The patch of GlcG protein that this nanobody covers is built around a short strand and the loop running out of it. A helix carrying both acidic and basic side chains lies alongside, and another loop borders the site.

The target, from Desulfovibrionaceae, possibly a single domain of the protein: MHQTLPASNLLDLMGKVENEAGQGPPVCVAVVNASGKLAAFWGMDGTPDRVVTIAQNKAYTAMRMGTSTKAFRERLQREQLAASDFCDTSLTPLEGGIPLMGVNGRCIGGLGVSGRKTSDDHDLAVRLTDILQRALAD

The starting nanobody: EVQLVESGGGVVQPGGSLRLSCVASRISVSSVGMAWYRQTPGNQRDWLATILSSGRTVYADSVKGRFTVSRDNAKNTVYLQMNSLRPEDTALYYCRDFYAIYWGQGTLVTVSS

Computed backbone of the complex, before any changes:
């Protein structure tokens, strides 16, 4: 039996985005499930179209690679590769994507944040992921 | 930069015990859950145990009852107590943060007569 991402937990998470984001440019938050399909999305007012897609691709990349998009970027730099070398156009090395891990060590999805500088997107993604995963562990 | 450093590996006889340590820097083990994995040559890394930020622990069936994960928040360290070791427990043991951002370098455990 694998863990899932219950819609009620995702809804509650999205309700907390504005408070967790605090002051700064508006962000989008995306969650994909283990199949890579969009499970939840929230966009603050004023976010441009490109930020919507980037948040989804960050979530997708974190799920597909089983690691943060920050760690994926660091791997690409270390190995002198490009994301396109993986033959999947949805992959992005932009920081702000965090895998969602089940308590049994399996990846059950990914969370992506976009709208600010990538280090801030990463930090917010970590906080939102902690909130969601604590709720799932109950 | 965040680092996770495992230690405590070594050679033990079947039935013996070892305690592995994972010292974290620039990430809080009490704020971020931690997990232990192991890897034998030619195989994927197998999940063994998780300690969540709440303190709740979860174990793989293969080690439940023999392995115990714990932490010392003052030392920012997570432990894996391994009892009743068997030859099939021979592996490279890793810790990882629960968000799957960072890995340690691993510590080798060899269980042999």
């Amino acid at each position: 039996m694998h863990q899932t991402l219950p819609a009620s937990n995702l809804l509650d998470l999205m309700g907390k985005v504005e408070n967790e984001a605090g002051q700064g440019p508006p962000v989008c938050v995306a969650v994909v499930n283990a199949s890579g399909k969009l499970a939840a999305f929230w966009g603050m007012d004023g976010t441009p179209d490109r930020v919507v897609t980037i948040a989804q691709n960050k979530a997708y990349t974190a799920m597909r690679m089983g690691t943060s998009t920050k760690a994926f970027r660091e791997r690409l730099q270390r190995e002198q590769l490009a994301a396109s070398d993986f033959c999947d156009t949805s992959l992005t090395p932009l920081e702000g994507g965090i895998p969602l891990m089940g308590v049994n060590g399996r990846c059950i999805g990914g969370l992506g944040v976009s709208g600010r500088k990538t280090s801030d997107d990463h930090d917010l993604a970590v906080r939102l992921t902690d909130i969601l995963q604590r709720a799932l562990a109950d | 930069e965040v680092q996770l450093v495992e230690s405590g590996g070594g050679v033990v006889q079947p039935g013996g015990s070892l305690r592995l340590s994972c010292v974290a820097s620039r990430i809080s083990v009490s704020s971020v859950g931690m997990a232990w994995y192991r890897q034998t040559p030619g195989n994927q890394r197998d999940w063994l145990a998780t300690i969540l930020s709440s303190g709740r622990t979860v174990y793989a069936d293969s080690v439940k009852g023999r392995f115990t994960v714990s932490r010392d928040n003052a030392k920012n360290t997570v432990y894996l107590q391994m009892n009743s070791l068997r030859p099939e427990d021979t592996a490279l043991y890793y810790c990882r943060d629960f968000y799957a951002i960072y890995w340690g370098q691993g510590t080798l455990v060899t269980v042999s007569s």

All structures here are computed, and so is every gain or loss in binding; none has been checked by experiment. Residues are numbered sequentially along each chain, with no antibody numbering scheme.

At the start, the binder's CDR2 gathers around the target's Val103, while framework residues meet Asn104 and Gly105 in the same loop. CDR3 lies across the target's strand at Ile98, Pro99 and Met101 and reaches the helix at Asp130 and Gln133.

The first round makes the edit Ser53Asp in CDR2, and the design underperforms the starting nanobody in silico. Ser53 has no consistent contact with the target, yet with aspartate there the complex can no longer be modelled with confidence. A new charge or a little extra bulk may be unwelcome, though no lost contact explains the result. Serine stays.

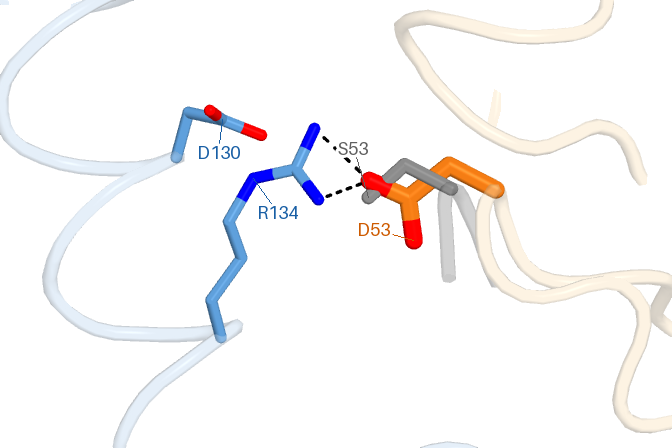
Ser53Asp with the target's Asp130 and Arg134, showing the old side chain in gray, the new one in orange and target residues in blue. In every panel, a dashed line is a polar contact in that particular model; a bond that most other predictions lack is treated as absent in the text.

Round two combines Val58Phe in CDR2 with Tyr99Arg in CDR3, and the modelled interface improves greatly. Phe58 rests against the target's Val103 as valine did, but offers a broader nonpolar face. Tyr99 lay along the target's Thr129, Asp130 and Gln133, hydrogen bonding to Asp130; arginine instead forms a salt bridge with that aspartate. Elsewhere, the binder's Arg96 loses its hydrogen bond to the backbone of the target's Gly66. Both the ring and the charge pair make chemical sense, but they arrive together, so neither can take the credit. Both are carried forward.

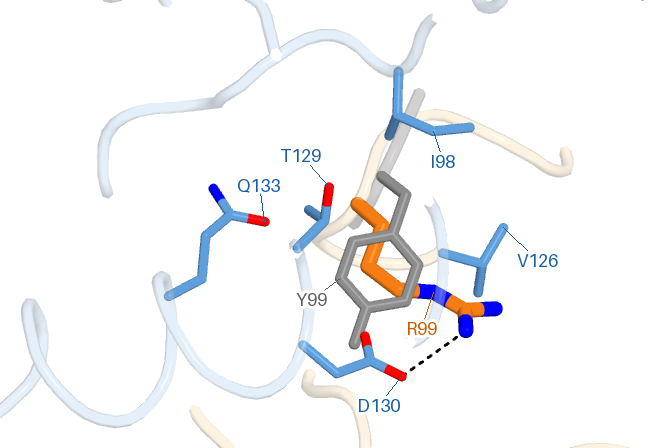
Tyr99Arg with the target's Ile98, Val126, Thr129, Asp130 and Gln133.

Next comes Ala100Gly in CDR3, which is predicted to strengthen binding. Alanine sat against the target's Met101, whereas glycine only grazes Gly66, Thr67, Pro99 and Met101. The hydrogen bond from the binder's Arg96 to Gly66 also returns. Removing a methyl group may let the loop settle more comfortably in a tight spot. The best design so far now carries Phe58, Arg99 and Gly100.

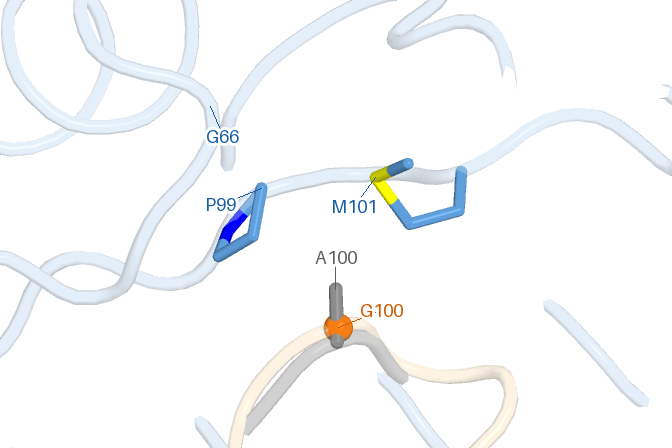
Ala100Gly with the target's Gly66, Pro99 and Met101.

With Ser53Gly in round four, predicted binding is essentially unchanged. In the best design so far, Ser53 just brushes the target's Arg134. Glycine gives up that touch, while the binder's Phe58 picks up a contact with the target's Met1. The serine side chain seems to contribute little, but removing it brings no advantage, so the edit is dropped.

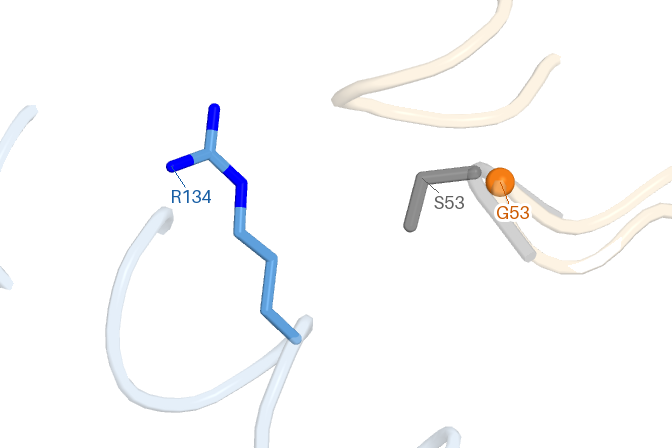
Ser53Gly with the target's Arg134.

Round five tries Leu52Glu in CDR2, and the modelled interface deteriorates. Glutamate still lies against the target's Val103, and the binder's Arg56 even gains a hydrogen bond to the backbone of Ala137. But valine offers a carboxylate nothing to replace the water it sheds, which probably makes leucine the more suitable neighbour. Leu52 is kept.

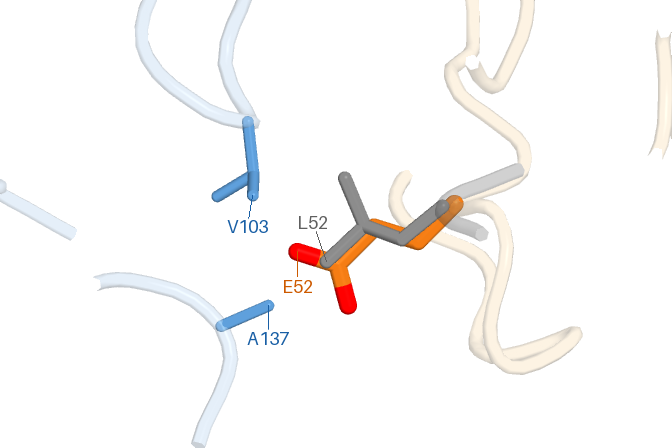
Leu52Glu with the target's Val103 and Ala137.

Pairing Ser53Gly with Phe98His in CDR3, round six scores about level with the best design so far. Glycine again loses the faint contact with the target's Arg134. Phe98 spreads over the target's Met101, Gly102, Val103 and Gln133, while the smaller histidine keeps only Met101. That narrower footprint has little apparent cost, but neither edit is adopted.

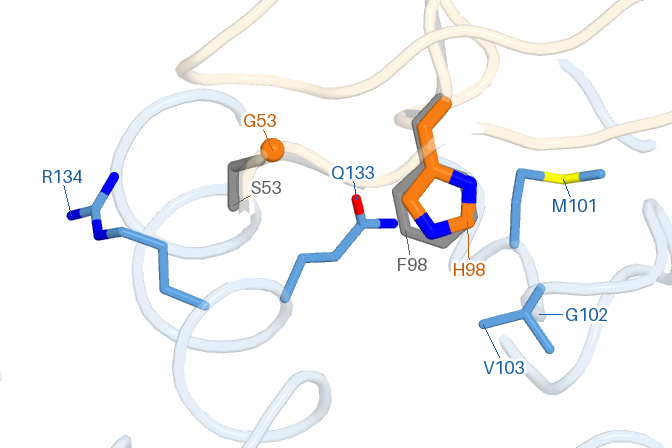
Phe98His and Ser53Gly with the target's Met101, Gly102, Val103, Gln133 and Arg134.

In round seven, Arg99Trp sharply reduces predicted binding. Arginine formed the salt bridge with the target's Asp130; with tryptophan, no reliable binding arrangement emerges. The bulky, neutral indole cannot supply that charge pair and may also be hard to fit beside the helix. Arg99 remains.

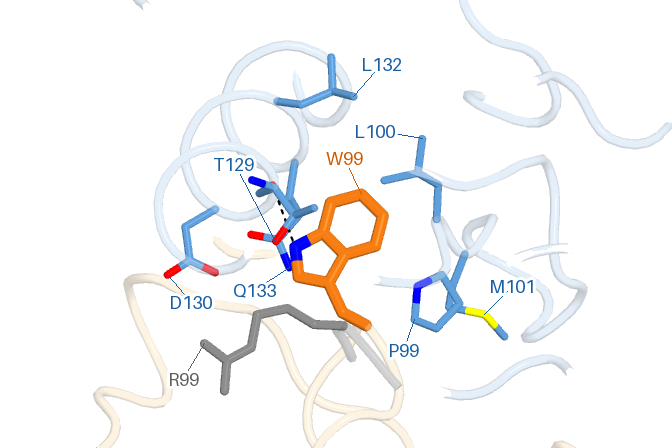
Arg99Trp with the target's Pro99, Leu100, Met101, Thr129, Asp130, Leu132 and Gln133.

Round eight joins Ser28Thr in CDR1 to Phe98His, and the design performs much as before in silico. Neither serine nor threonine at position 28 keeps a contact with the target. His98 trades phenylalanine's broad coverage for packing against the target's Met101 and a hydrogen bond to its backbone, and the binder's Leu52 gains a contact with Ala137. These shifts appear to balance, and both edits are set aside.

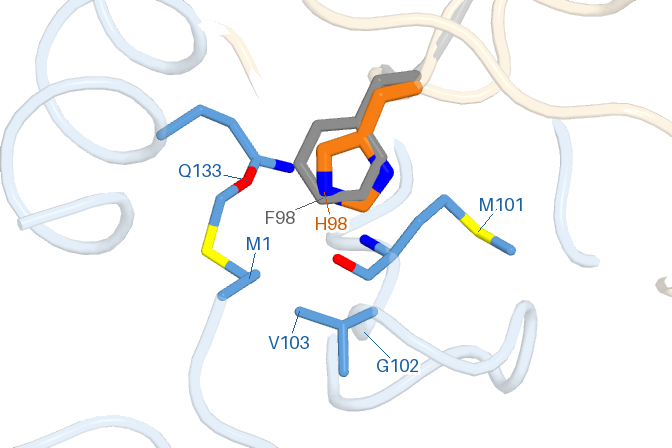
Phe98His with the target's Met1, Met101, Gly102, Val103 and Gln133.

Phe98His on its own, in round nine, leaves predicted binding about the same. Histidine lacks phenylalanine's contact with the target's Val103, but it packs against Met101 and Gly102 and hydrogen bonds to Gln133 and the Met101 backbone. The binder's Arg99 also comes to rest on the target's Thr129. Polar bonds plausibly make up for the lost nonpolar surface, so either ring seems to serve here. Phe98 stays in place.

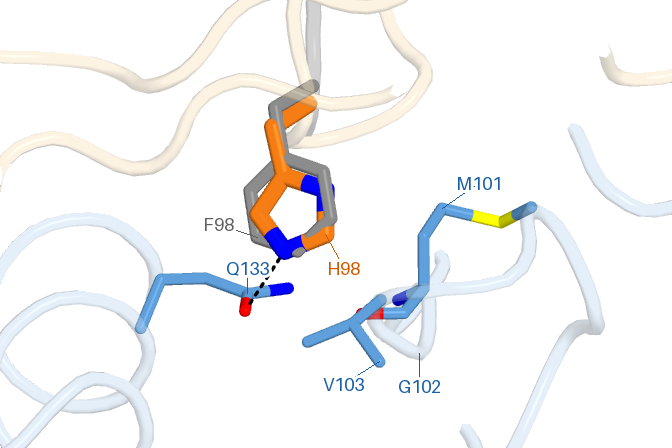
Phe98His with the target's Met101, Gly102, Val103 and Gln133.

Round ten brings Val32Ile in CDR1 together with Phe58Met, and the result scores far below the best design so far. Val32 only skimmed the target's Asp130, while Phe58 lay against Val103. The variant has no dependable model of the complex. Isoleucine may crowd its surroundings, or flexible methionine may be a poor substitute for a flat ring; the pair cannot tell us which. Both are discarded.

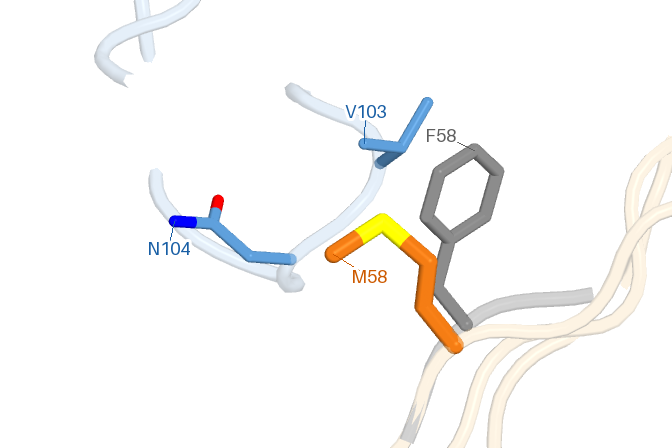
Phe58Met with the target's Val103 and Asn104.

The edits in round eleven, Val32Leu and Gly100Pro, are predicted to weaken binding severely. Both replace residues that touched the target only lightly, Val32 at Asp130 and Gly100 around Pro99 and Met101, yet the nanobody can no longer be placed with confidence. Proline adds bulk and restricts the backbone where glycine was free, though the larger residue at 32 could also be responsible. Neither is kept.

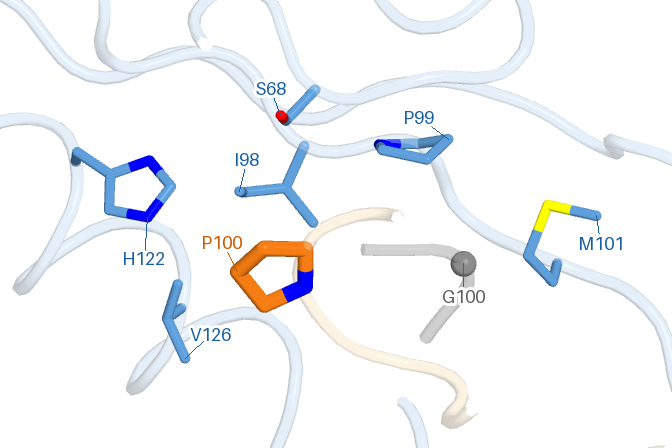
Gly100Pro, with the variant laid onto the earlier design's pose, beside the target's Ser68, Ile98, Pro99, Met101, His122 and Val126.

Round twelve tests Ser31Val in CDR1, with no appreciable change in predicted binding. Valine grazes the target's Arg134 just as serine did, and the binder's Arg56 gains a hydrogen bond to the Ala137 backbone. This peripheral position seems indifferent to the swap, and serine is retained.

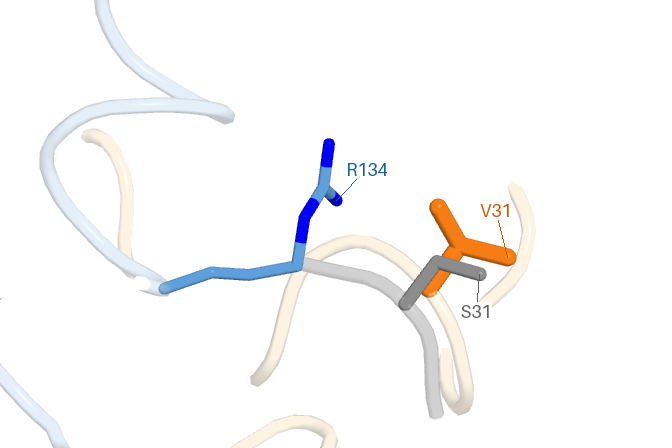
Ser31Val with the target's Arg134.

Ser53Leu, in round thirteen, scores below the best design so far. Leucine loses serine's light touch on the target's Arg134 and finds no lasting partner of its own. Glycine lost the same touch harmlessly, so that is unlikely to be the cause. Taken with the aspartate result, this suggests that position 53 prefers a small residue, and Ser53 stays.

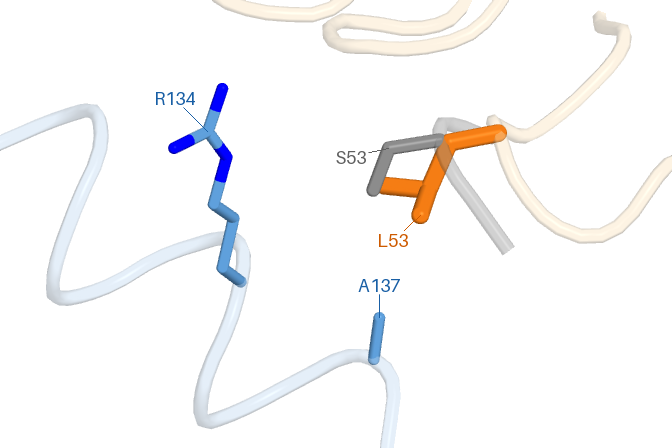
Ser53Leu with the target's Arg134 and Ala137.

With Gly100Arg in round fourteen, the modelled interface deteriorates badly. Glycine fitted lightly against the target's Gly66, Thr67, Pro99 and Met101, but arginine yields no trustworthy complex. Since even alanine fared less well than glycine, lack of room is a likely explanation. Gly100 is kept.

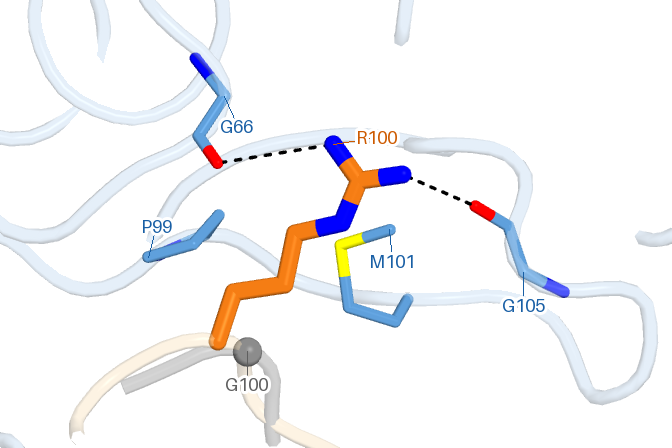
Gly100Arg with the target's Gly66, Pro99, Met101 and Gly105.

Round fifteen makes the edit Arg99Lys, which underperforms by a wide margin in silico. Lysine keeps the positive charge that paired with the target's Asp130, yet the prediction settles on no convincing arrangement. Charge alone therefore seems insufficient. Arginine's longer reach and flat guanidinium group, able to donate several hydrogen bonds, may be what suits this site. Arg99 stays.

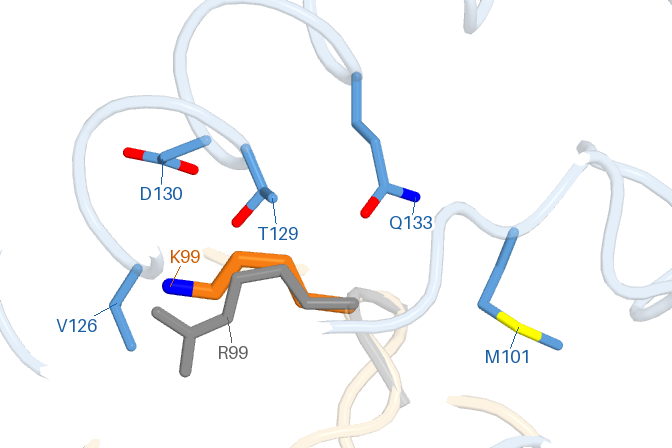
Arg99Lys with the target's Met101, Val126, Thr129, Asp130 and Gln133.

The best design overall is the one from round three, carrying Val58Phe, Tyr99Arg and Ala100Gly. Its predicted binding is far better than the starting nanobody's, although confidence in the modelled interface is only moderate.

Its sequence: EVQLVESGGGVVQPGGSLRLSCVASRISVSSVGMAWYRQTPGNQRDWLATILSSGRTFYADSVKGRFTVSRDNAKNTVYLQMNSLRPEDTALYYCRDFRGIYWGQGTLVTVSS

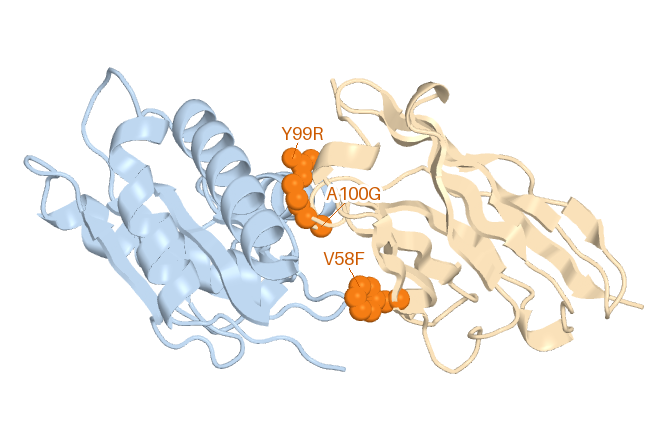
The whole final complex, with the target in pale blue, the binder in pale orange and the side chains that differ from the start as orange spheres.

Against this target, the predictions favor nonpolar cover for its Val103, supplied by the binder's Trp47, Leu52, Phe58 and Phe98, with Thr50 hydrogen bonding to the valine's backbone. In CDR3 they favor a ring at 98 over the target's Met101, either phenylalanine or histidine, then arginine at 99 to pair with Asp130, and glycine at 100 where space looks tight. On either side, the binder's Arg96 bonds to the target's Gly66 backbone and Ile101 rests against Ile98 and Val126, though neither was varied.

The modest swaps at binder positions 28 and 31 make little predicted difference. The models argue against an acid at 52, aspartate or leucine at 53, lysine or tryptophan at 99, and bulk at 100. Larger residues at 32, methionine at 58 and proline at 100 also deserve caution, although each was tried only alongside another edit.